Side-chain swaps in a minibinder against a Piscirickettsia TetR protein

The target is a TetR bacterial regulatory protein from Piscirickettsia, or possibly one domain of it. The binding site is a mostly helical surface where charged side chains lie among leucines and aromatic rings.

Target sequence: MNLIRKNDKRLRLLESARELIHTQGFSKTTLADIAQHADVPLGNVYYYYKTKEMLALAVIERFSKNLKYHLQGLNDLDGPVLRLNALLLEVEEEVTVIAESGYFLNSLSLEFSREQGVLGQATRALFCQLLSWIEQQFVQLVSSEHAAECAQKYMSQLQGAALLTQALADTYVLEKQLCDLKRWIEGLTQ

Starting minibinder, 66 residues: MEEHIKQVKEALPNGMPISKVFRRYVLDDMTLAQIREIQKAIVALLGRRLAEKYPEDFPNGNYPKN

The two are predicted to dock like this:
Amino acid sequence: MNLIRKNDKRLRLLESARELIHTQGFSKTTLADIAQHADVPLGNVYYYYKTKEMLALAVIERFSKNLKYHLQGLNDLDGPVLRLNALLLEVEEEVTVIAESGYFLNSLSLEFSREQGVLGQATRALFCQLLSWIEQQFVQLVSSEHAAECAQKYMSQLQGAALLTQALADTYVLEKQLCDLKRWIEGLTQ
Amino acid sequence: MEEHIKQVKEALPNGMPISKVFRRYVLDDMTLAQIREIQKAIVALLGRRLAEKYPEDFPNGNYPKN
């Protein structure tokens, strides 16, 4: 598909929806809220998205596409340890947002993982996408037999560190937990 | 489009989290080559930030600063 530039309204709607889902949750968010936040007349919103569910799906799909390209870029880093550590550094850069509103990937899971429709399917696909890339790094560090287990540990510890940071409202928790995860990864190379 | 990519490269050193750069500046109408230029800029910054935080991981080299 050849993508032609759309006007700024659609992108503003996507970014506003992402922000409101992250900061106040999907259930509390209306199309009118998103329209106001994006500075887009509500009538114009219906031109792009007829329901907040369609807009949420577009948010998840855009996030998945951006994640795909970002993970491709990380493969330029020299070796799996640096690639895995880069992801930890990026999460730590979000520490203030995580303490206040949580890690966005956790927010999507909380909102949509019990959904049986397209939102739940898209959310699960997003998690599988990230987990698959992480596993590809661990295949290079450990045997193929253990790579999936290591990837699940890494992702569980990353997600849990973010959750605990939010729950305790303590940014030092993220720093400490991610430092421990980094040391564990480095121990695998010995 | 050239100006947009330049703006992305200028925003990165000003302390914006990398997650926000990709979210805010990647446009739906970008070519794969343009996306690749953004990827290179982000990875260069990540490499520099990793070297600053964990200098023991880069004993004999620096990552590009672009």
């Amino acid at each position: 598909m050849n993508l032609i530039r759309k006007n700024d309204k659609r992108l503003r709607l996507l970014e506003s929806a992402r922000e409101l889902i992250h900061t106040q949750g999907f259930s509390k968010t209306t199309l009118a809220d998103i329209a106001q936040h994006a500075d887009v007349p509500l009538g114009n919103v219906y031109y792009y998205y007829k329901t907040k569910e369609m807009l949420a799906l577009a948010v998840i799909e855009r996030f998945s596409k951006n994640l795909k390209y970002h993970l491709q870029g990380l493969n330029d880093l020299d070796g799996p340890v640096l690639r895995l550590n880069a992801l930890l550094l990026e999460v730590e850069e979000e520490v203030t947002v995580i303490a206040e509103s949580g890690y966005f990937l956790n927010s999507l899971s909380l909102e949509f993982s019990r959904e049986q429709g397209v939102l739940g399917q898209a959310t699960r696909a997003l998690f599988c996408q990230l987990l698959s890339w992480i596993e590809q790094q661990f295949v290079q560090l450990v045997s193929s037999e253990h790579a999936a287990e290591c990837a699940q540990k890494y992702m569980s510890q990353l997600q849990g560190a973010a959750l605990l940071t939010q729950a305790l409202a303590d940014t030092y928790v993220l720093e400490k937990q991610l430092c421990d995860l980094k040391r564990w990864i480095e121990g695998l190379t010995q | 489009m050239e100006e947009h990519i330049k703006q992305v490269k200028e925003a990165l050193p000003n302390g914006m989290p990398i997650s926000k750069v990709f979210r805010r500046y990647v446009l739906d109408d970008m070519t794969l080559a343009q996306i690749r230029e953004i990827q290179k800029a982000i990875v260069a910054l990540l490499g520099r930030r990793l070297a600053e935080k964990y200098p023991e991981d880069f004993p004999n080299g620096n990552y590009p600063k672009n």

The binder meets this surface with its second and third helices and nearby loops. Every structure and binding outcome here is a computed prediction, with no affinity measurement behind it. Each mutant is made from the baseline, the best design so far, and compared with it.

1. L46→A, in the binder's third helix, leaves predicted affinity about the same. The leucine rests against target A86 and E90, while the shorter alanine makes no lasting contact. The contacts don't explain why that loss is tolerated, and the starting design remains the baseline.

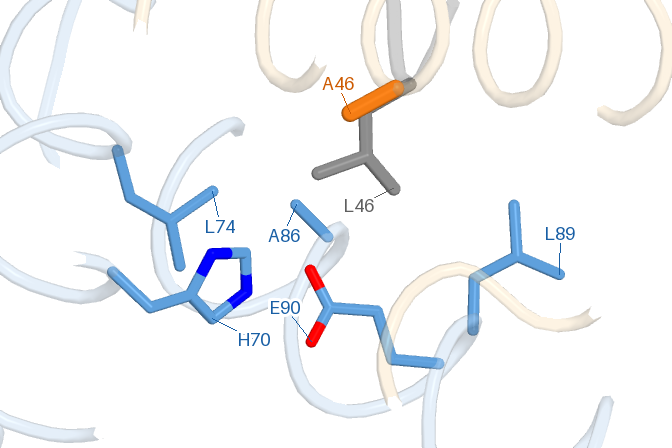
The L46→A swap, with the old side chain in gray, the new one in orange, and target residues including A86, L89 and E90 in blue. Each close-up shows one of several predicted models, with close polar atoms joined by dashes; the description keeps to bonds found in a majority of the models.

2. D28→Q, in the loop after the second helix, has an essentially neutral predicted effect. The aspartate forms a salt bridge with target R10, whereas uncharged glutamine only grazes target R10 and K65. The bridge seems dispensable in this version of the binder, but the swap is not kept.

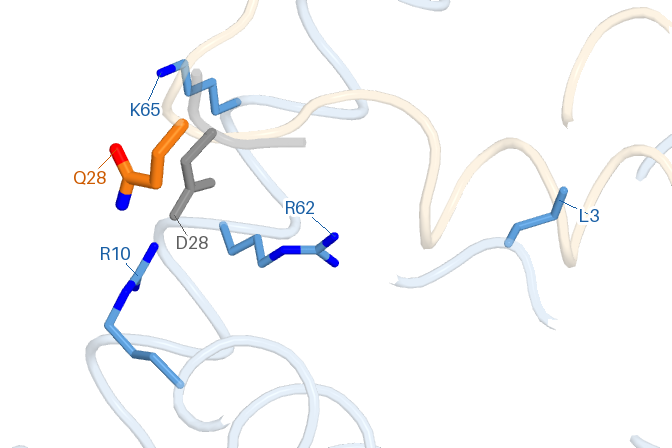
D28→Q, shown with target R10, R62 and K65.

3. F22→Y, in the second helix, is predicted to strengthen binding. Phenylalanine lies against target N66, Y69 and H70. Tyrosine keeps the N66 and H70 packing and adds a hydrogen bond to H70, while binder V26 and Q39 take up packing against target Y69. A ring with a hydroxyl plausibly suits this partly polar patch better than a bare ring. This mutant becomes the baseline.

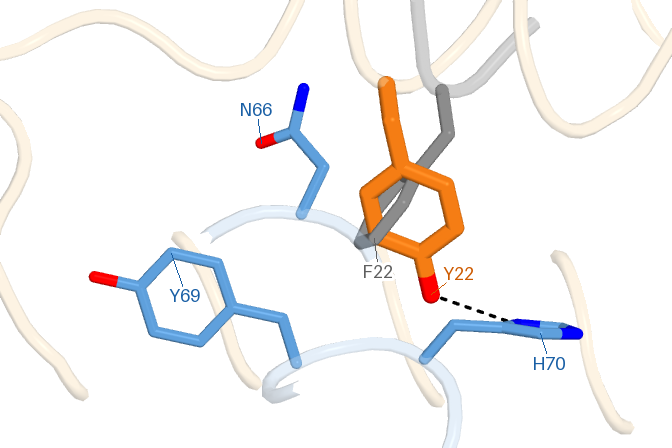
F22→Y beside target N66, Y69 and H70.

4. With S19→Y, also in the second helix, predicted affinity is lower. Serine makes only glancing contact with target R18 and E94, and tyrosine settles against E94. Binder Y22 and D28 gain polar contacts, but binder V26 comes away from target Y69. The large ring may shift how the helix sits, and the baseline keeps its serine.

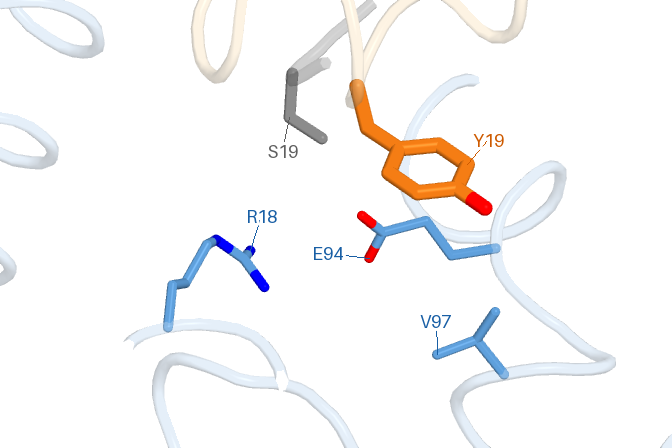
S19→Y with target R18, E94 and V97.

5. Y54→W, in the loop after the third helix, makes little difference to predicted binding. Tyrosine leans on target K182. The larger tryptophan also reaches target N85 and L89, and binder K53 gains contact with that leucine. Touching more of the target does not automatically improve a design, and Y54 stays.

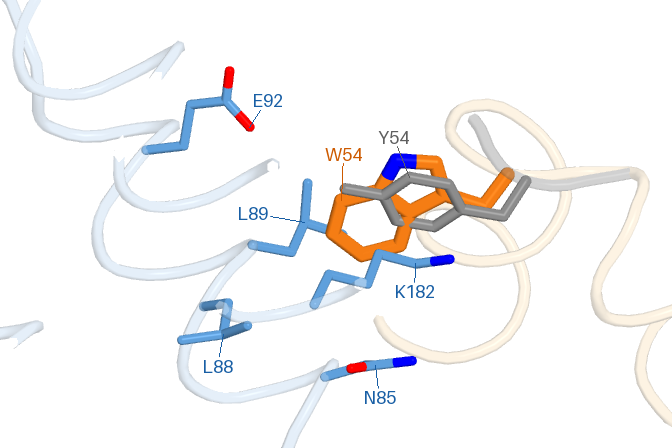
Y54→W near target N85, L89 and K182.

6. R49→H, in the third helix, is predicted to weaken binding. Arginine lies along target E93 and forms a salt bridge with it, while the shorter, mostly neutral histidine manages only a hydrogen bond. Binder R24 gains a salt bridge to target E15, but binder Y22 loses its hydrogen bond to target H70 and binder Q39 its packing against target Y69. The lost charge pair is a likely cause, perhaps along with these shifts. The swap is dropped.

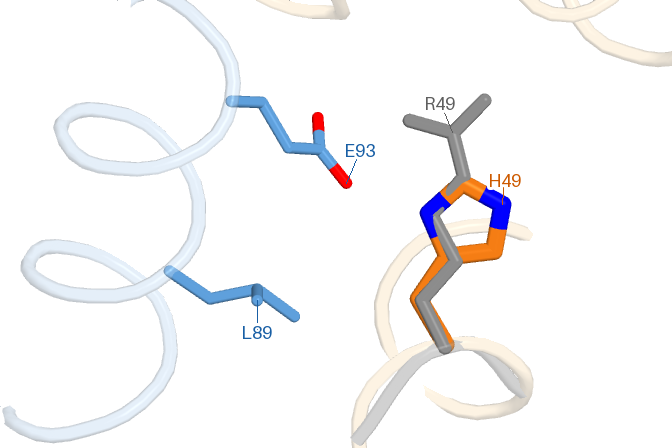
R49→H next to target L89 and E93.

7. The R36→Y mutant, altered earlier in the same helix, is expected to be a weaker binder. Arginine's salt bridge with target D76 disappears, and tyrosine merely brushes target Q72. A neutral ring appears to be a poor substitute for a positive charge opposite this aspartate, so R36 stays.

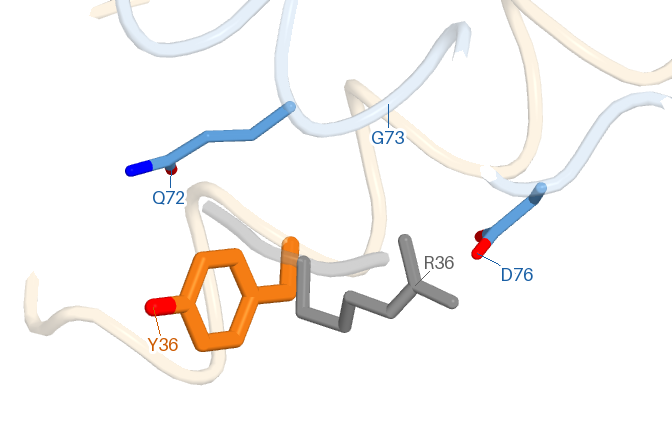
R36→Y alongside target Q72, G73 and D76.

8. S19→D leaves the design about as likely to bind as the baseline, by the model. Where serine hardly engages the target, aspartate forms a salt bridge with target R18 and touches F63. Binder R23, however, now presses against target R62, another positive residue. The attraction and repulsion may offset each other, and the swap is not carried forward.

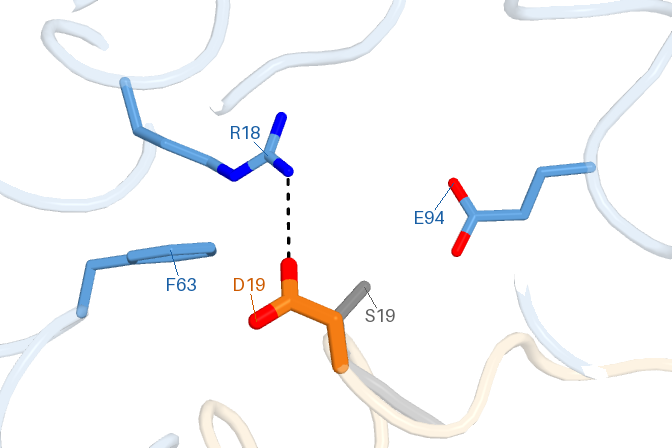
S19→D with target R18, F63 and E94.

9. D28→Q, now made on the baseline containing Y22, has a negative predicted effect. Here the aspartate forms salt bridges with both target R10 and K65, while glutamine only skims target R10, L11 and R62. Binder V26 and Q39 also lose their packing against target Y69. The same swap is neutral in mutant 2, which suggests that the charge matters more once this loop is more fully engaged. D28 is retained.

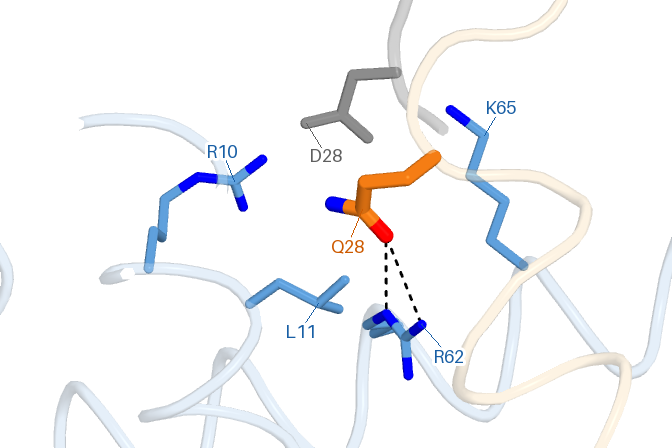
D28→Q among target R10, L11, R62 and K65.

10. Predicted affinity is lower for L50→H, in the third helix. Leucine nestles against target N85, A86 and L89, and histidine keeps N85 and L89 but loses A86. A flat, polar ring probably fits this largely nonpolar spot less well than a branched hydrocarbon. The baseline is unchanged.

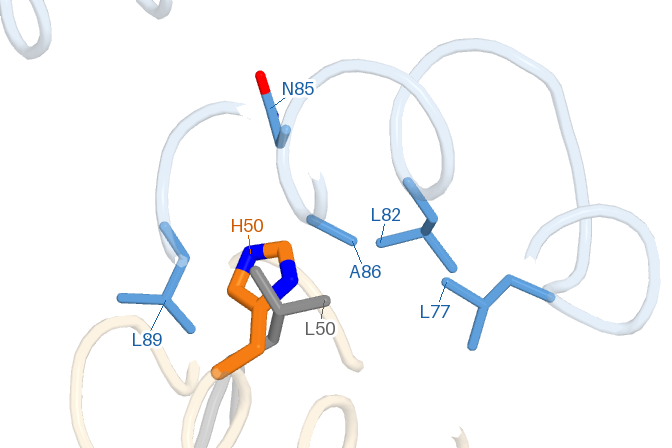
L50→H facing target N85, A86 and L89.

11. L50→F is also predicted to weaken binding. Phenylalanine keeps target N85 and L89 and extends to L82 and K182, and binder D28 and K53 gain contacts too. Like histidine, though, it loses target A86. Since a polar and a nonpolar ring both fall short, leucine's shape seems to matter beyond its hydrophobicity, and L50 stays.

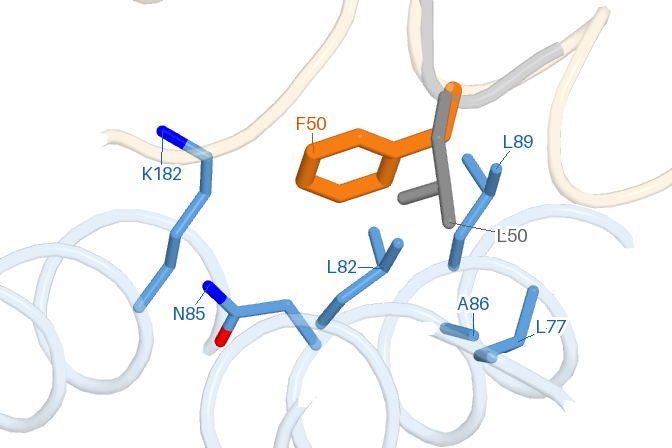
L50→F with target L82, N85, A86, L89 and K182.

12. Q39→G, in the third helix, makes the design less likely to bind, by the model. Glutamine hydrogen-bonds to target Q72 and the backbone of Y69, and lies against target Y69 and G73. Glycine keeps none of this, and binder L32 replaces V26 against target Y69. The missing side chain probably explains the result, though glycine also tends to destabilize helices. The swap is discarded.

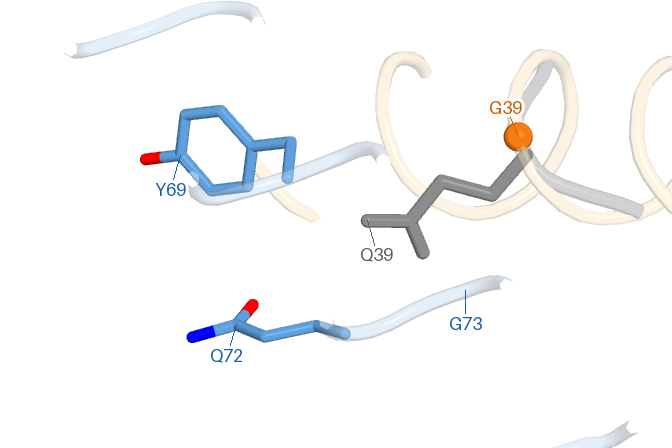
Q39→G opposite target Y69, Q72 and G73.

13. For I18→R, in the binder's second helix, the predicted effect is negative. Both side chains rest on target E90, and the arginine forms no salt bridge with it despite their opposite charges. The contacts offer no clear reason for the decline. The baseline keeps its isoleucine.

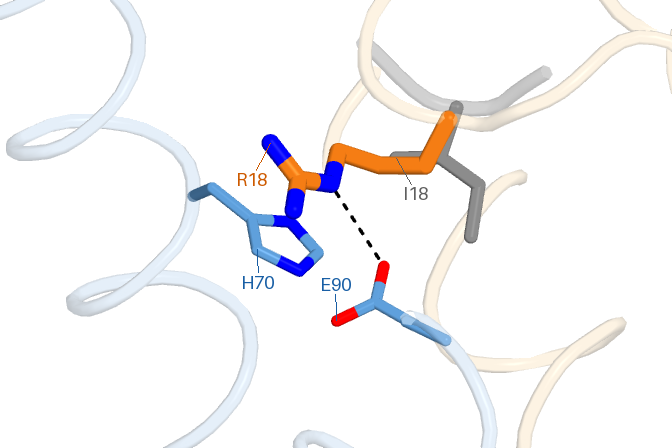
I18→R beside target H70 and E90.

14. H4→K in the first helix and I35→V in the third together give lower predicted affinity. Binder position 4 has no persistent target contact in either form. Valine still touches target Y69 as isoleucine does, but binder V26 and Q39 stop packing against that ring. The smaller side chain may loosen this cluster, although neither swap is tested alone. Both are dropped.

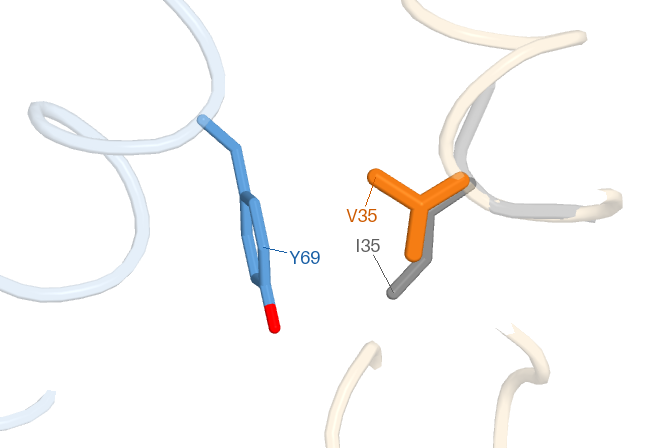
I35→V next to target Y69.

15. The R23→F mutant, changed in the second helix, is expected to be a stronger binder. Arginine forms a salt bridge with target E15 but sits close to the like charge of target R18. Phenylalanine keeps the backbone hydrogen bond to target R62 and tucks among target L14, E15, R18, V59, R62 and F63. Nearby, binder S19 gains hydrogen bonds to target R18, and binder K20 a salt bridge to target E19. Reaching the nonpolar residues while removing a repulsion seems to outweigh arginine's lost bridge. This mutant is the new baseline.

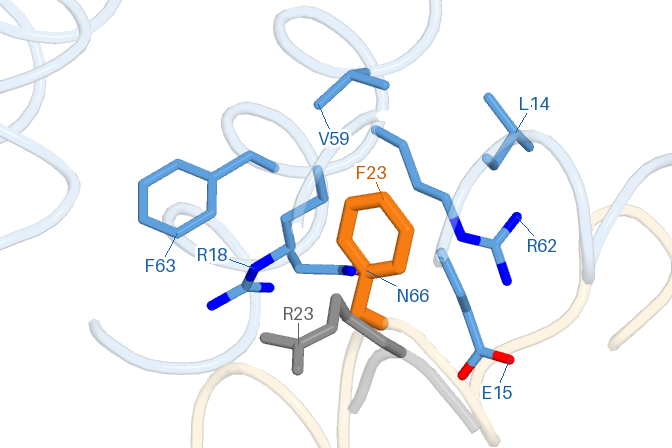
R23→F among target L14, E15, R18, V59, R62 and F63.

16. L45→Y in the third helix and D57→L in the following loop have a positive predicted effect as a pair. Binder position 45 makes no stable target contact before or after. Binder D57 forms a salt bridge with target K182 but lies near the negative target E186, whereas leucine sits against target L82 and N85. Binder Y54 gains hydrogen bonds to target E92 and K182, and binder L46 reaches target L89, though binder Q39 loses its bond to target Q72. Trading mixed electrostatics for packing may help, but neither swap can be credited separately. Both are kept.

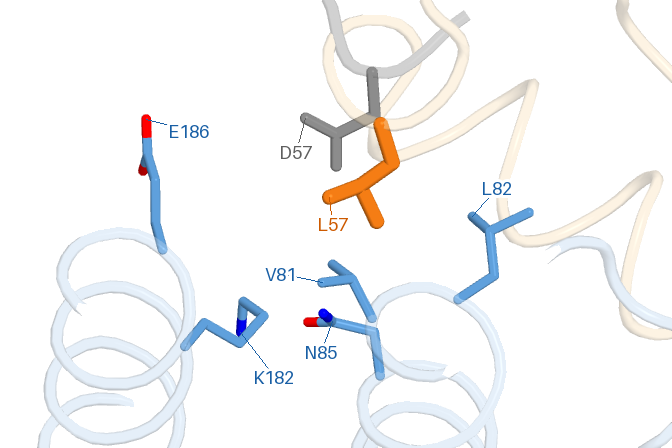
D57→L with target L82, N85, K182 and E186.

The best design overall is mutant 16, which carries F22→Y, R23→F, L45→Y and D57→L. It is predicted to bind far more strongly than the starting design, and its interface is modelled with confidence.

Final sequence: MEEHIKQVKEALPNGMPISKVYFRYVLDDMTLAQIREIQKAIVAYLGRRLAEKYPELFPNGNYPKN

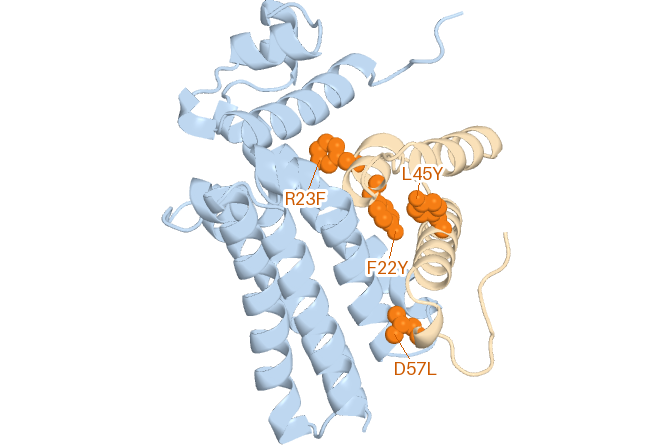
The whole final complex, with the target in pale blue, the binder in pale orange, and the side chains from F22→Y, R23→F, L45→Y and D57→L as orange spheres.

So what does this target want from a binder? On the second helix, the predictions favor neighboring aromatics: a tyrosine at 22 that hydrogen-bonds to target H70, and a phenylalanine at 23 that reaches target L14, V59 and F63. They prefer isoleucine to arginine at binder position 18, and a small side chain at 19.

Further along, they favor matched charges, with binder D28 facing target R10, binder R36 facing target D76, and binder R49 facing target E93. Binder V26, I35 and Q39 gather around target Y69, and several mutants with lower predicted affinity disturb that group. Leucine suits binder position 50, and leucine at 57 is favored in company with tyrosine at 45. Binder positions 46 and 54 tolerate the swaps tried.

The predictions argue against a bulky ring at binder position 19, rings at 50, glycine at 39, and removing the charges at 28, 36 or 49. A salt bridge that also brings like charges together, as binder R23 and D57 do, may be worth exchanging for a nonpolar side chain that fits.